Substitutions in a helical minibinder against Vibrio GspS-beta

The starting design was a 90-residue minibinder that laid two helices against GspS-beta, a pilot lipoprotein of the Vibrio type II secretion system. All structures were computed, and every effect on binding reflects a model's assessment of the interface rather than a measurement.

Target: MTSVFRFVGRTLLVAAAIISVGCSSQMDQQRELELLADRRAEILSSGLPVNYGSLSIVRAQAKQNRVILEMLYAGDSTLSAQALYQQAEKYYCSNSEILTTLKQGLVYEIRIRNSRGQITVNELISDSTCNPSAAGS

Starting design: QQQQQQAATESEKQALKAFIAVMKRENKRFRRYIRRRRRARRAKAGGDEEEEEEEEEEEDEEQEEEMEEFEEMMMEELEELLERRRRRRQ

The two are predicted to dock like this:
């Protein structure tokens, strides 16, 4: 009788709306994110390489949602490569424009090599890096 | 020996400043790219852009102040690290 008809009508309307919106929205967000990463890497690359003292910033590139910044660092007396990275992390986590970018889903990858070409730092900076309590709750 | 330490310290300060300068340049240029893209979308829709220019100038000023404050903080932290290292060597 009519009880099944009332139940079916309510369920059908909700199910159709959920499926359509979810799929399209996620793909558009990923494409936008990759466009933003590409553009940031292009902007970085247009001013590279630069050399200042013991640091060379040599290349930037994007892979998917990651902006990869490659550096050579020859200093090790006062400021180690890991300490240099920690200052970079503080910058990325305290700058309001960068934080907005990280909240959108962009990731920076910092690669630091020593004078022998060995990787001494390879770290990711994401929204969860800067806001670990929100990410891990 | 001491001259080498002072040159290395200055080189490390320059490395930190160079990193900041590269990041400031990236943010500034990316801000311009986003603004151009936003204006292009509004022009397609027939929008008026005059209020947007004033907001953009205010945003640039806020970002410059934020970066100056951060640079001051980082240089103070670096000087503290150098002072702690000096004390350990005594």
């Amino acid at each position: 009788m009519t009880s099944v008809f009332r139940f079916v009508g309510r369920t059908l309307l909700v199910a159709a709306a959920i499926i359509s919106v979810g799929c399209s929205s996620q793909m558009d967000q990923q494409r936008e994110l990759e466009l933003l990463a590409d553009r940031r890497a292009e902007i970085l690359s247009s001013g590279l390489p630069v050399n200042y003292g013991s640091l060379s910033i040599v290349r930037a590139q994007a892979k998917q949602n990651r902006v990869i910044l490659e550096m050579l660092y020859a200093g090790d007396s006062t400021l180690s490569a890991q300490a240099l990275y920690q200052q970079a992390e503080k910058y990325y986590c305290s700058n309001s424009e960068i934080l907005t970018t990280l909240k959108q889903g962009l990731v920076y990858e910092i690669r630091i090599r020593n004078s022998r070409g060995q990787i001494t730092v390879n770290e990711l900076i994401s929204d969860s890096t800067c806001n670990p309590s929100a990410a891990g709750s | 020996q001491q001259q080498q330490q002072q040159a290395a310290t200055e080189s490390e300060k320059q490395a930190l400043k160079a990193f900041i300068a590269v990041m400031k340049r990236e943010n500034k240029r990316f801000r311009r790219y986003i603004r151009r893209r936003r204006r292009a979308r509004r022009a397609k829709a027939g929008g008026d852009e005059e209020e947007e220019e004033e907001e953009e100038e205010e945003e640039d000023e806020e970002q410059e102040e934020e970066m100056e404050e951060f640079e001051e903080m980082m240089m103070e932290e670096l000087e503290e690290l150098l002072e702690r290292r000096r004390r350990r060597r005594q």

The binder's first helix ran from the target's loops around Ser54 and Thr78, past Tyr91, to the target helix bearing Arg40 and Ile43. Its second helix lay along target residues Gln87 to Glu97. Each variant was compared with the parent sequence, the best design up to that point.

1. N27Q and Y33Q changed the first helix, where Asn27 had hydrogen-bonded to target Tyr91 and Tyr33 had rested against target Arg39. Predicted affinity decreased sharply. Gln27 bonded to target Arg40, Asn95 and Glu97, while Gln33 touched Arg39 and Ile43. Binder Arg37 lost its salt bridge to target Glu32 and approached the like-charged Arg39. That may have been costly, but neither substitution could be blamed alone.

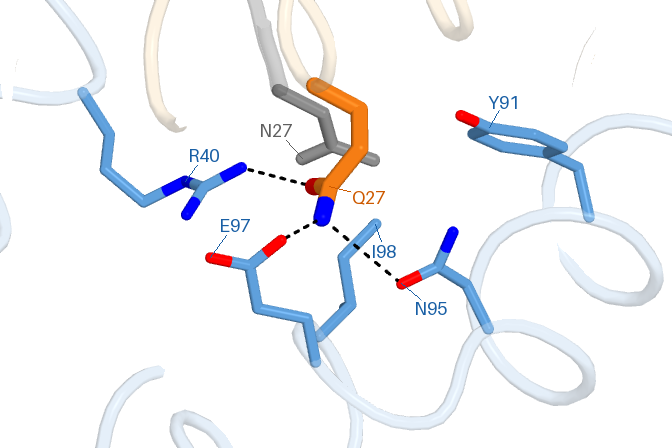
N27Q, with the old side chain in gray, the new one in orange, and target Arg40, Tyr91, Asn95, Glu97 and Ile98 in blue. Throughout, dashed lines are the polar contacts of just the one model drawn; the description keeps to bonds found in a majority of the models.

2. E12A removed a first-helix glutamate that had hydrogen-bonded to the backbone of the target's Ser77–Leu79 loop. Predicted binding was essentially unchanged. Ala12 kept only a contact with Leu79, so these peripheral bonds, which would compete with water, apparently contributed little.

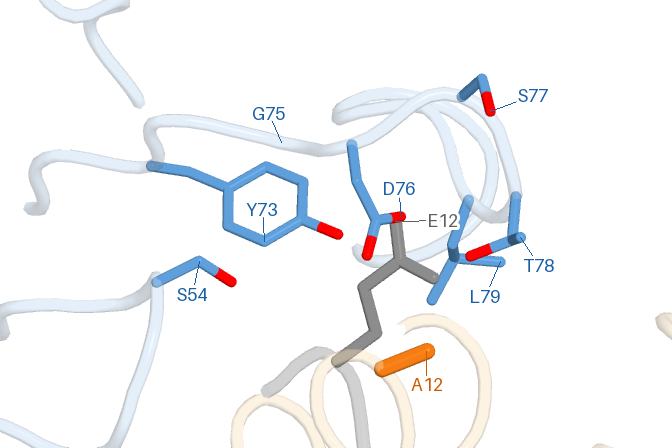
E12A beside target Ser77, Thr78 and Leu79.

3. A18R and E26F enlarged two first-helix residues. Ala18 had touched target Tyr52, and Glu26 had formed a salt bridge with target Arg40 beside Leu44. The variant was predicted to bind about as tightly as before. Arg18 still met Tyr52, and Phe26 lay against Arg40, Ile43 and Leu44, where nonpolar contact may have compensated for the lost charge pair.

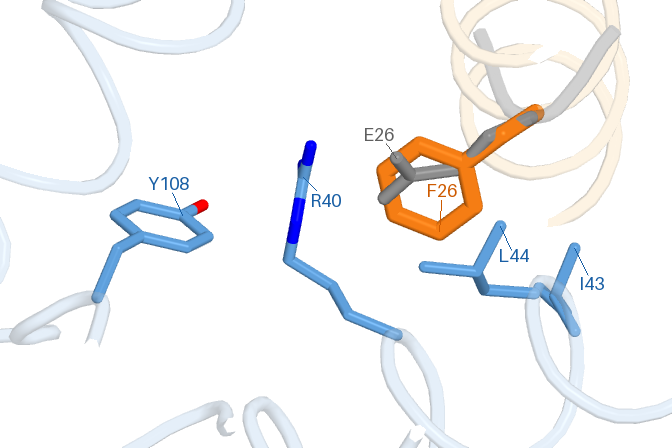
E26F among target Arg40, Ile43, Leu44 and Tyr108.

4. R25W replaced a first-helix hydrogen bond donor to target Ser46, and E77M replaced a second-helix salt bridge partner of target Lys90. The result was a large predicted loss. Trp25 leaned on target Ile43, Leu44 and Gly47, and Met77 on Gln87. The added nonpolar contact seemingly failed to repay the lost polar interactions, though the two effects could not be separated.

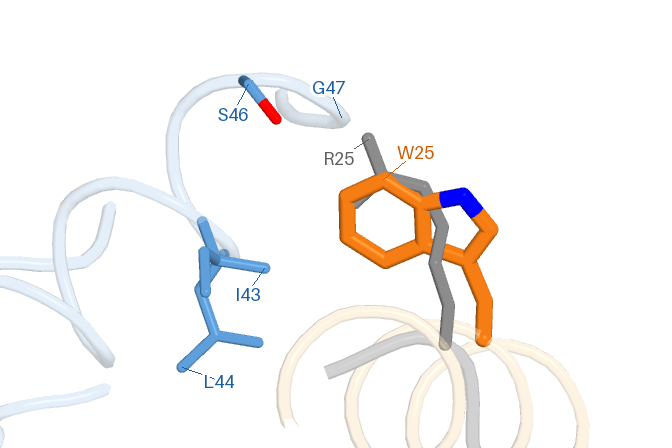
R25W near target Ile43, Leu44, Ser46 and Gly47.

5. K24F put an aromatic ring at a first-helix position whose lysine had made no lasting target contact. This variant was predicted to bind much more weakly. Phe24 reached target Asn95, while binder Phe19 shifted from target Tyr91 toward Leu55 and Leu84, and the bridge from binder Arg37 to target Glu32 broke. The ring may have reseated the binder, but the contacts did not clearly explain so large an effect.

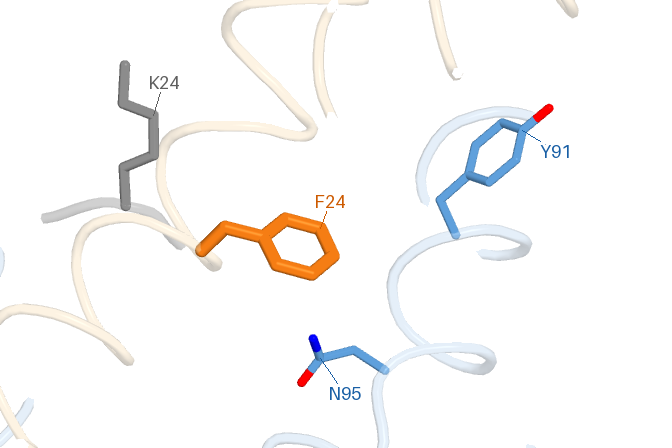
K24F near target Tyr91 and Asn95, with the old binder laid onto the new pose.

6. R25F changed only the arginine that had hydrogen-bonded to target Ser46. Predicted binding was reduced. Phe25 sat against target Ser46 and Gly47 without that bond. As with tryptophan, a ring seemed a poor substitute for a long, flexible donor at this helix end.

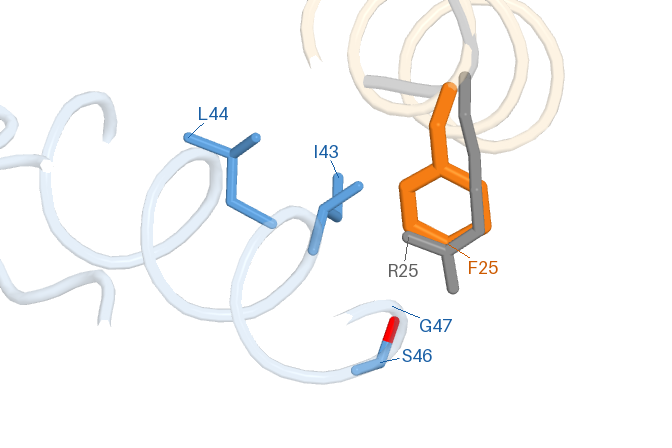
R25F beside target Ile43, Leu44, Ser46 and Gly47.

7. Y33R replaced the tyrosine lying against target Arg39, and E59L changed a second-helix glutamate with no persistent target contact. Predicted affinity decreased. Arg33 formed a salt bridge with target Glu42 and touched Ile43, but also brought positive charge close to Arg39; Leu59 made no lasting contact. Repulsion or loss of the ring was plausible, the latter also fitting the Y33Q variant, although position 33 was never changed alone.

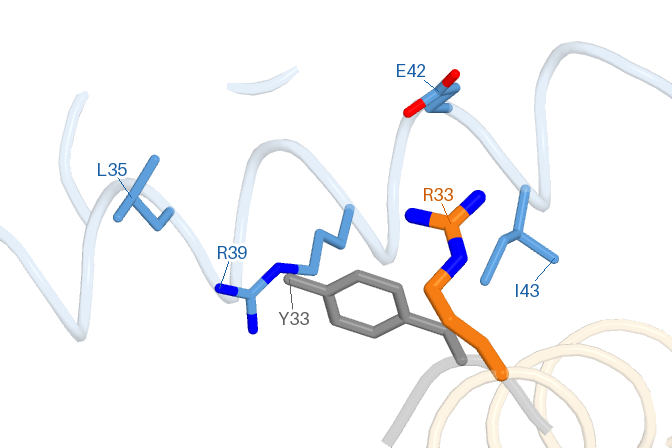
Y33R among target Leu35, Arg39, Glu42 and Ile43.

8. N27Q lengthened the amide bonded to target Tyr91, this time alongside L81R, at a second-helix position without stable target contact. The variant was predicted to bind more tightly and became the parent sequence. Gln27 kept the Tyr91 bond, added bonds to target Asn95 and Glu97, and touched Ile98. Arg81 only grazed the target around Thr78 and Gln86. Glutamine's extra reach was an attractive explanation, but it was not isolated, and the same substitution had fared poorly alongside Y33Q.

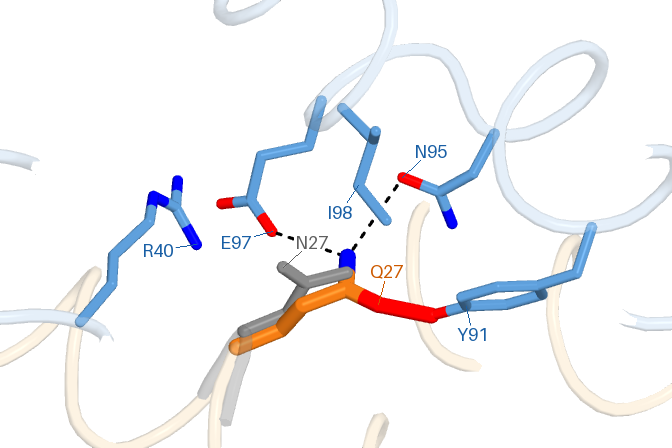
N27Q among target Arg40, Tyr91, Asn95, Glu97 and Ile98.

9. R25I altered the arginine that, in the new parent sequence, hydrogen-bonded to both target Ser46 and the Ile43 backbone. Predicted affinity fell steeply. Ile25 made no sustained target contact, and neighboring binder Glu26 lost its packing against target Arg40 and Ile43. Together with the aromatic variants, this suggested that arginine's reach and hydrogen bonding anchored this stretch.

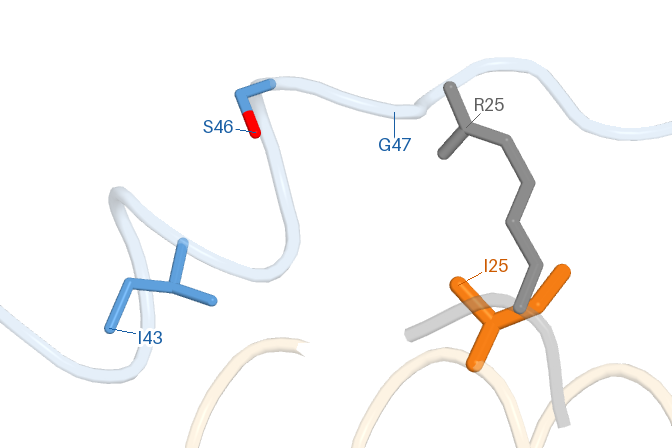
R25I near target Ile43, Ser46 and Gly47.

10. F70L shrank a second-helix residue that had rested on target Lys90 and Tyr91. This gave a predicted gain and was carried into the parent sequence with N27Q and L81R. Leu70 contacted target Tyr91, Ser94 and Asn95, while binder Met74 gained contact with Lys90 and Tyr91. The smaller side chain probably let both residues fit better around the target's tyrosine.

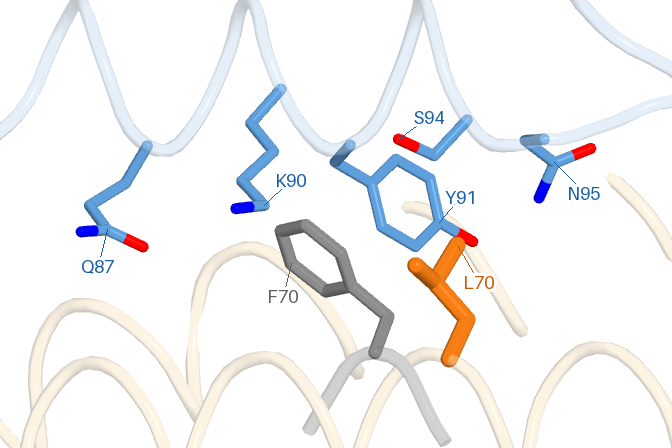
F70L against target Gln87, Lys90, Tyr91, Ser94 and Asn95.

11. A15V enlarged a first-helix alanine touching target Leu55, and E66Q neutralized a second-helix glutamate bonded to the side chain and backbone of target Ser96. Predicted binding stayed about level. Val15 additionally reached target Tyr73 and Leu84, while Gln66 kept only the side-chain bond. Either both effects were small or they offset each other.

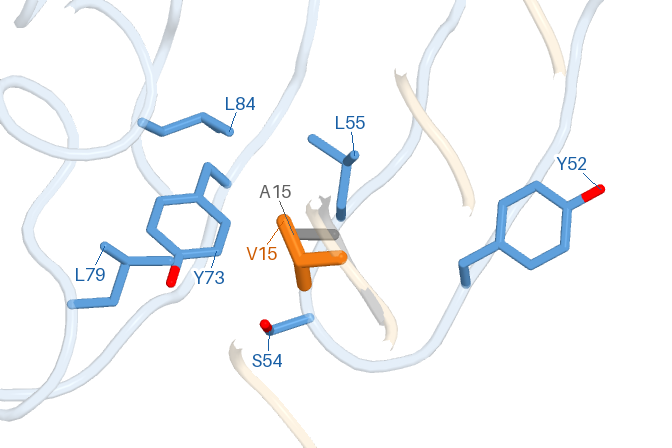
A15V near target Tyr52, Leu55, Tyr73 and Leu84.

12. Q14R changed a first-helix residue that had brushed target Tyr52, and M74G removed the side chain covering target Gln87, Lys90 and Tyr91. Predicted binding was greatly reduced. Arg14 touched target Gly53, Gly74 offered only a backbone hydrogen bond to Tyr91, and binder Phe19 lost contact with target Leu69 and Tyr91. Glycine was the likelier cause, since it removes packing and tends to destabilize helices, but it was not tested alone.

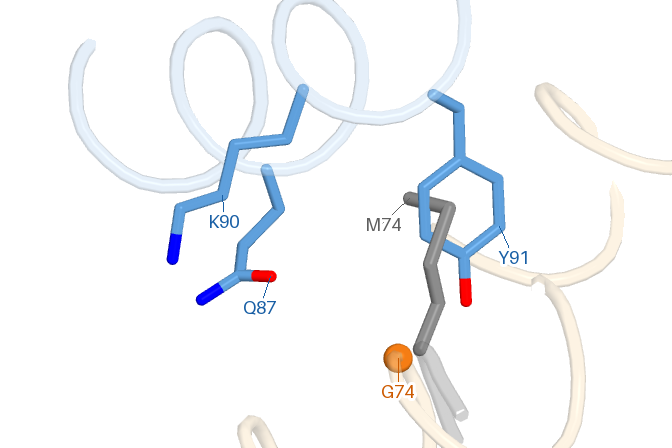
M74G opposite target Gln87, Lys90 and Tyr91.

13. F30Q replaced a first-helix ring nestled among target Leu36, Arg39, Arg40 and Ile43. A large predicted loss followed. Gln30 retained only Ile43, and binder Arg25 lost its hydrogen bonds, although binder Arg29 picked up target Ser46. This patch, formed partly by the hydrocarbon stems of arginines, appeared to need a broad nonpolar partner.

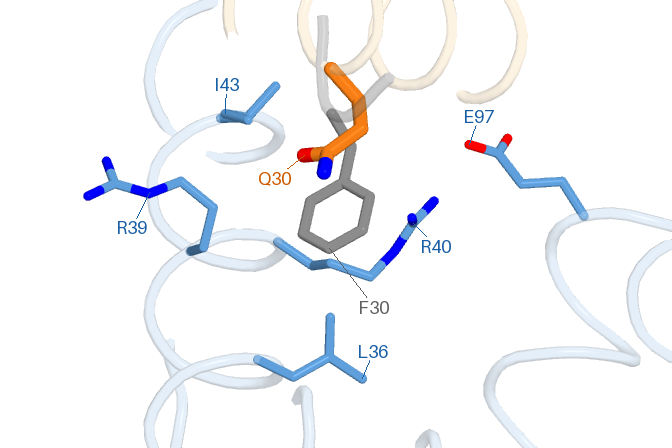
F30Q among target Leu36, Arg39, Arg40 and Ile43.

14. A15V, at the alanine touching target Leu55, was paired with R85Q, at a second-helix arginine bonded to the target's Thr78 backbone. Predicted affinity hardly moved. Val15 contacted target Leu55 and Tyr73, and Gln85 merely skimmed Thr78. Valine again seemed tolerated, and bonding to this loop again seemed dispensable.

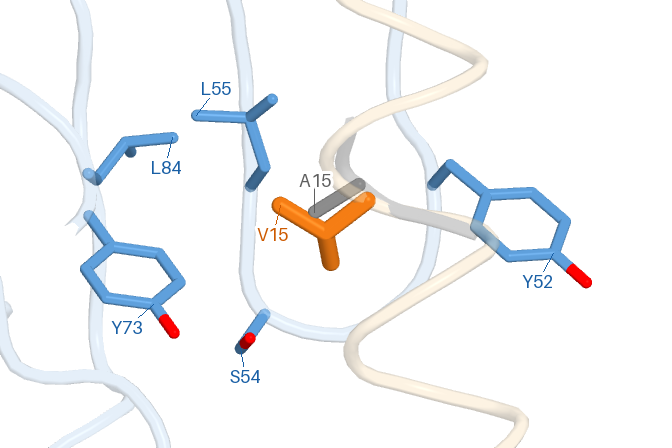
A15V near target Leu55, Tyr73 and Leu84, with the old binder laid onto the new pose.

15. F19L shrank the first-helix ring lodged among target Leu69, Met71, Ala88, Tyr91 and Tyr92, while R81M changed an arginine in glancing contact with target Gln87. The variant was predicted to bind more weakly. Leu19 touched target Met71, Leu84 and Ala88 but neither Leu69 nor the tyrosines, and Met81 settled against Thr78. An underfilled pocket was the likely reason, though losing Arg81 may have contributed.

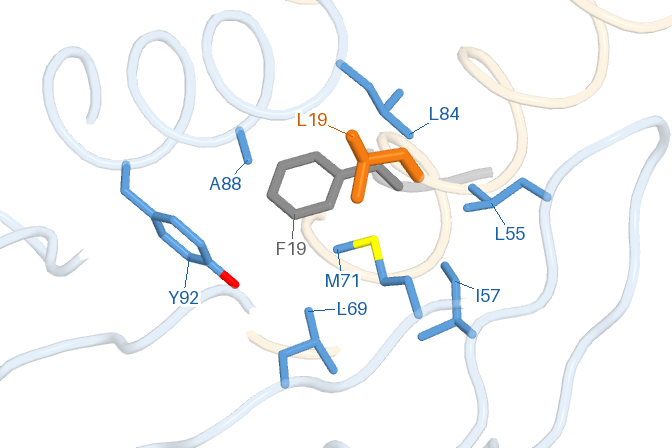
F19L among target Leu69, Met71, Leu84, Ala88 and Tyr92.

16. S11E and Q14R changed the first helix where Ser11 had hydrogen-bonded to target Ser54 and Gln14 had lightly touched target Tyr52. There was no appreciable predicted gain or loss. Glu11 bonded to target Ser54 and Tyr73, while Arg14 made no consistent contact. This edge appeared permissive, which also pointed toward M74G as the cause of the earlier loss involving Q14R.

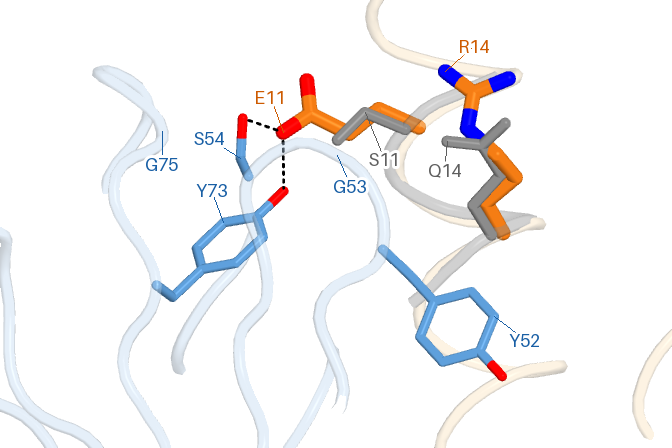
S11E and Q14R near target Tyr52, Gly53, Ser54 and Tyr73.

The best design overall was variant 10, carrying N27Q, F70L and L81R. Its interface was modelled with confidence, and it was predicted to bind more tightly than the starting design.

Final design: QQQQQQAATESEKQALKAFIAVMKREQKRFRRYIRRRRRARRAKAGGDEEEEEEEEEEEDEEQEEEMEELEEMMMEELEERLERRRRRRQ

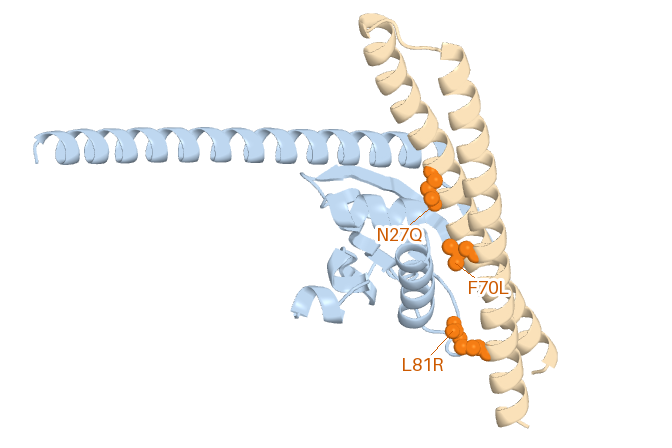
The final complex, with the target in pale blue, the binder in pale orange, and side chains that differ from the start as orange spheres.

Against this target, the predictions favored phenylalanine at binder position 30, covering target Leu36 to Ile43, and arginine at 25, bonding to target Ser46 and the Ile43 backbone. Around target Tyr91, they favored leucine over phenylalanine at binder position 70. Paired substitutions gave less certain support to binder Phe19 in the hydrophobic pocket, Met74 beside target Tyr91, Tyr33 against target Arg39, and Gln27 bonding to target Tyr91, Asn95 and Glu97, together with Arg81.

Binder positions 11, 12, 14, 15, 18, 26, 66 and 85 accepted the substitutions tried, mostly in pairs, without a predicted gain. The predictions argued against hydrophobic replacements at 25, phenylalanine at 24 and a smaller polar residue at 30, and more tentatively against glycine at 74, leucine at 19 and positive charge facing target Arg39.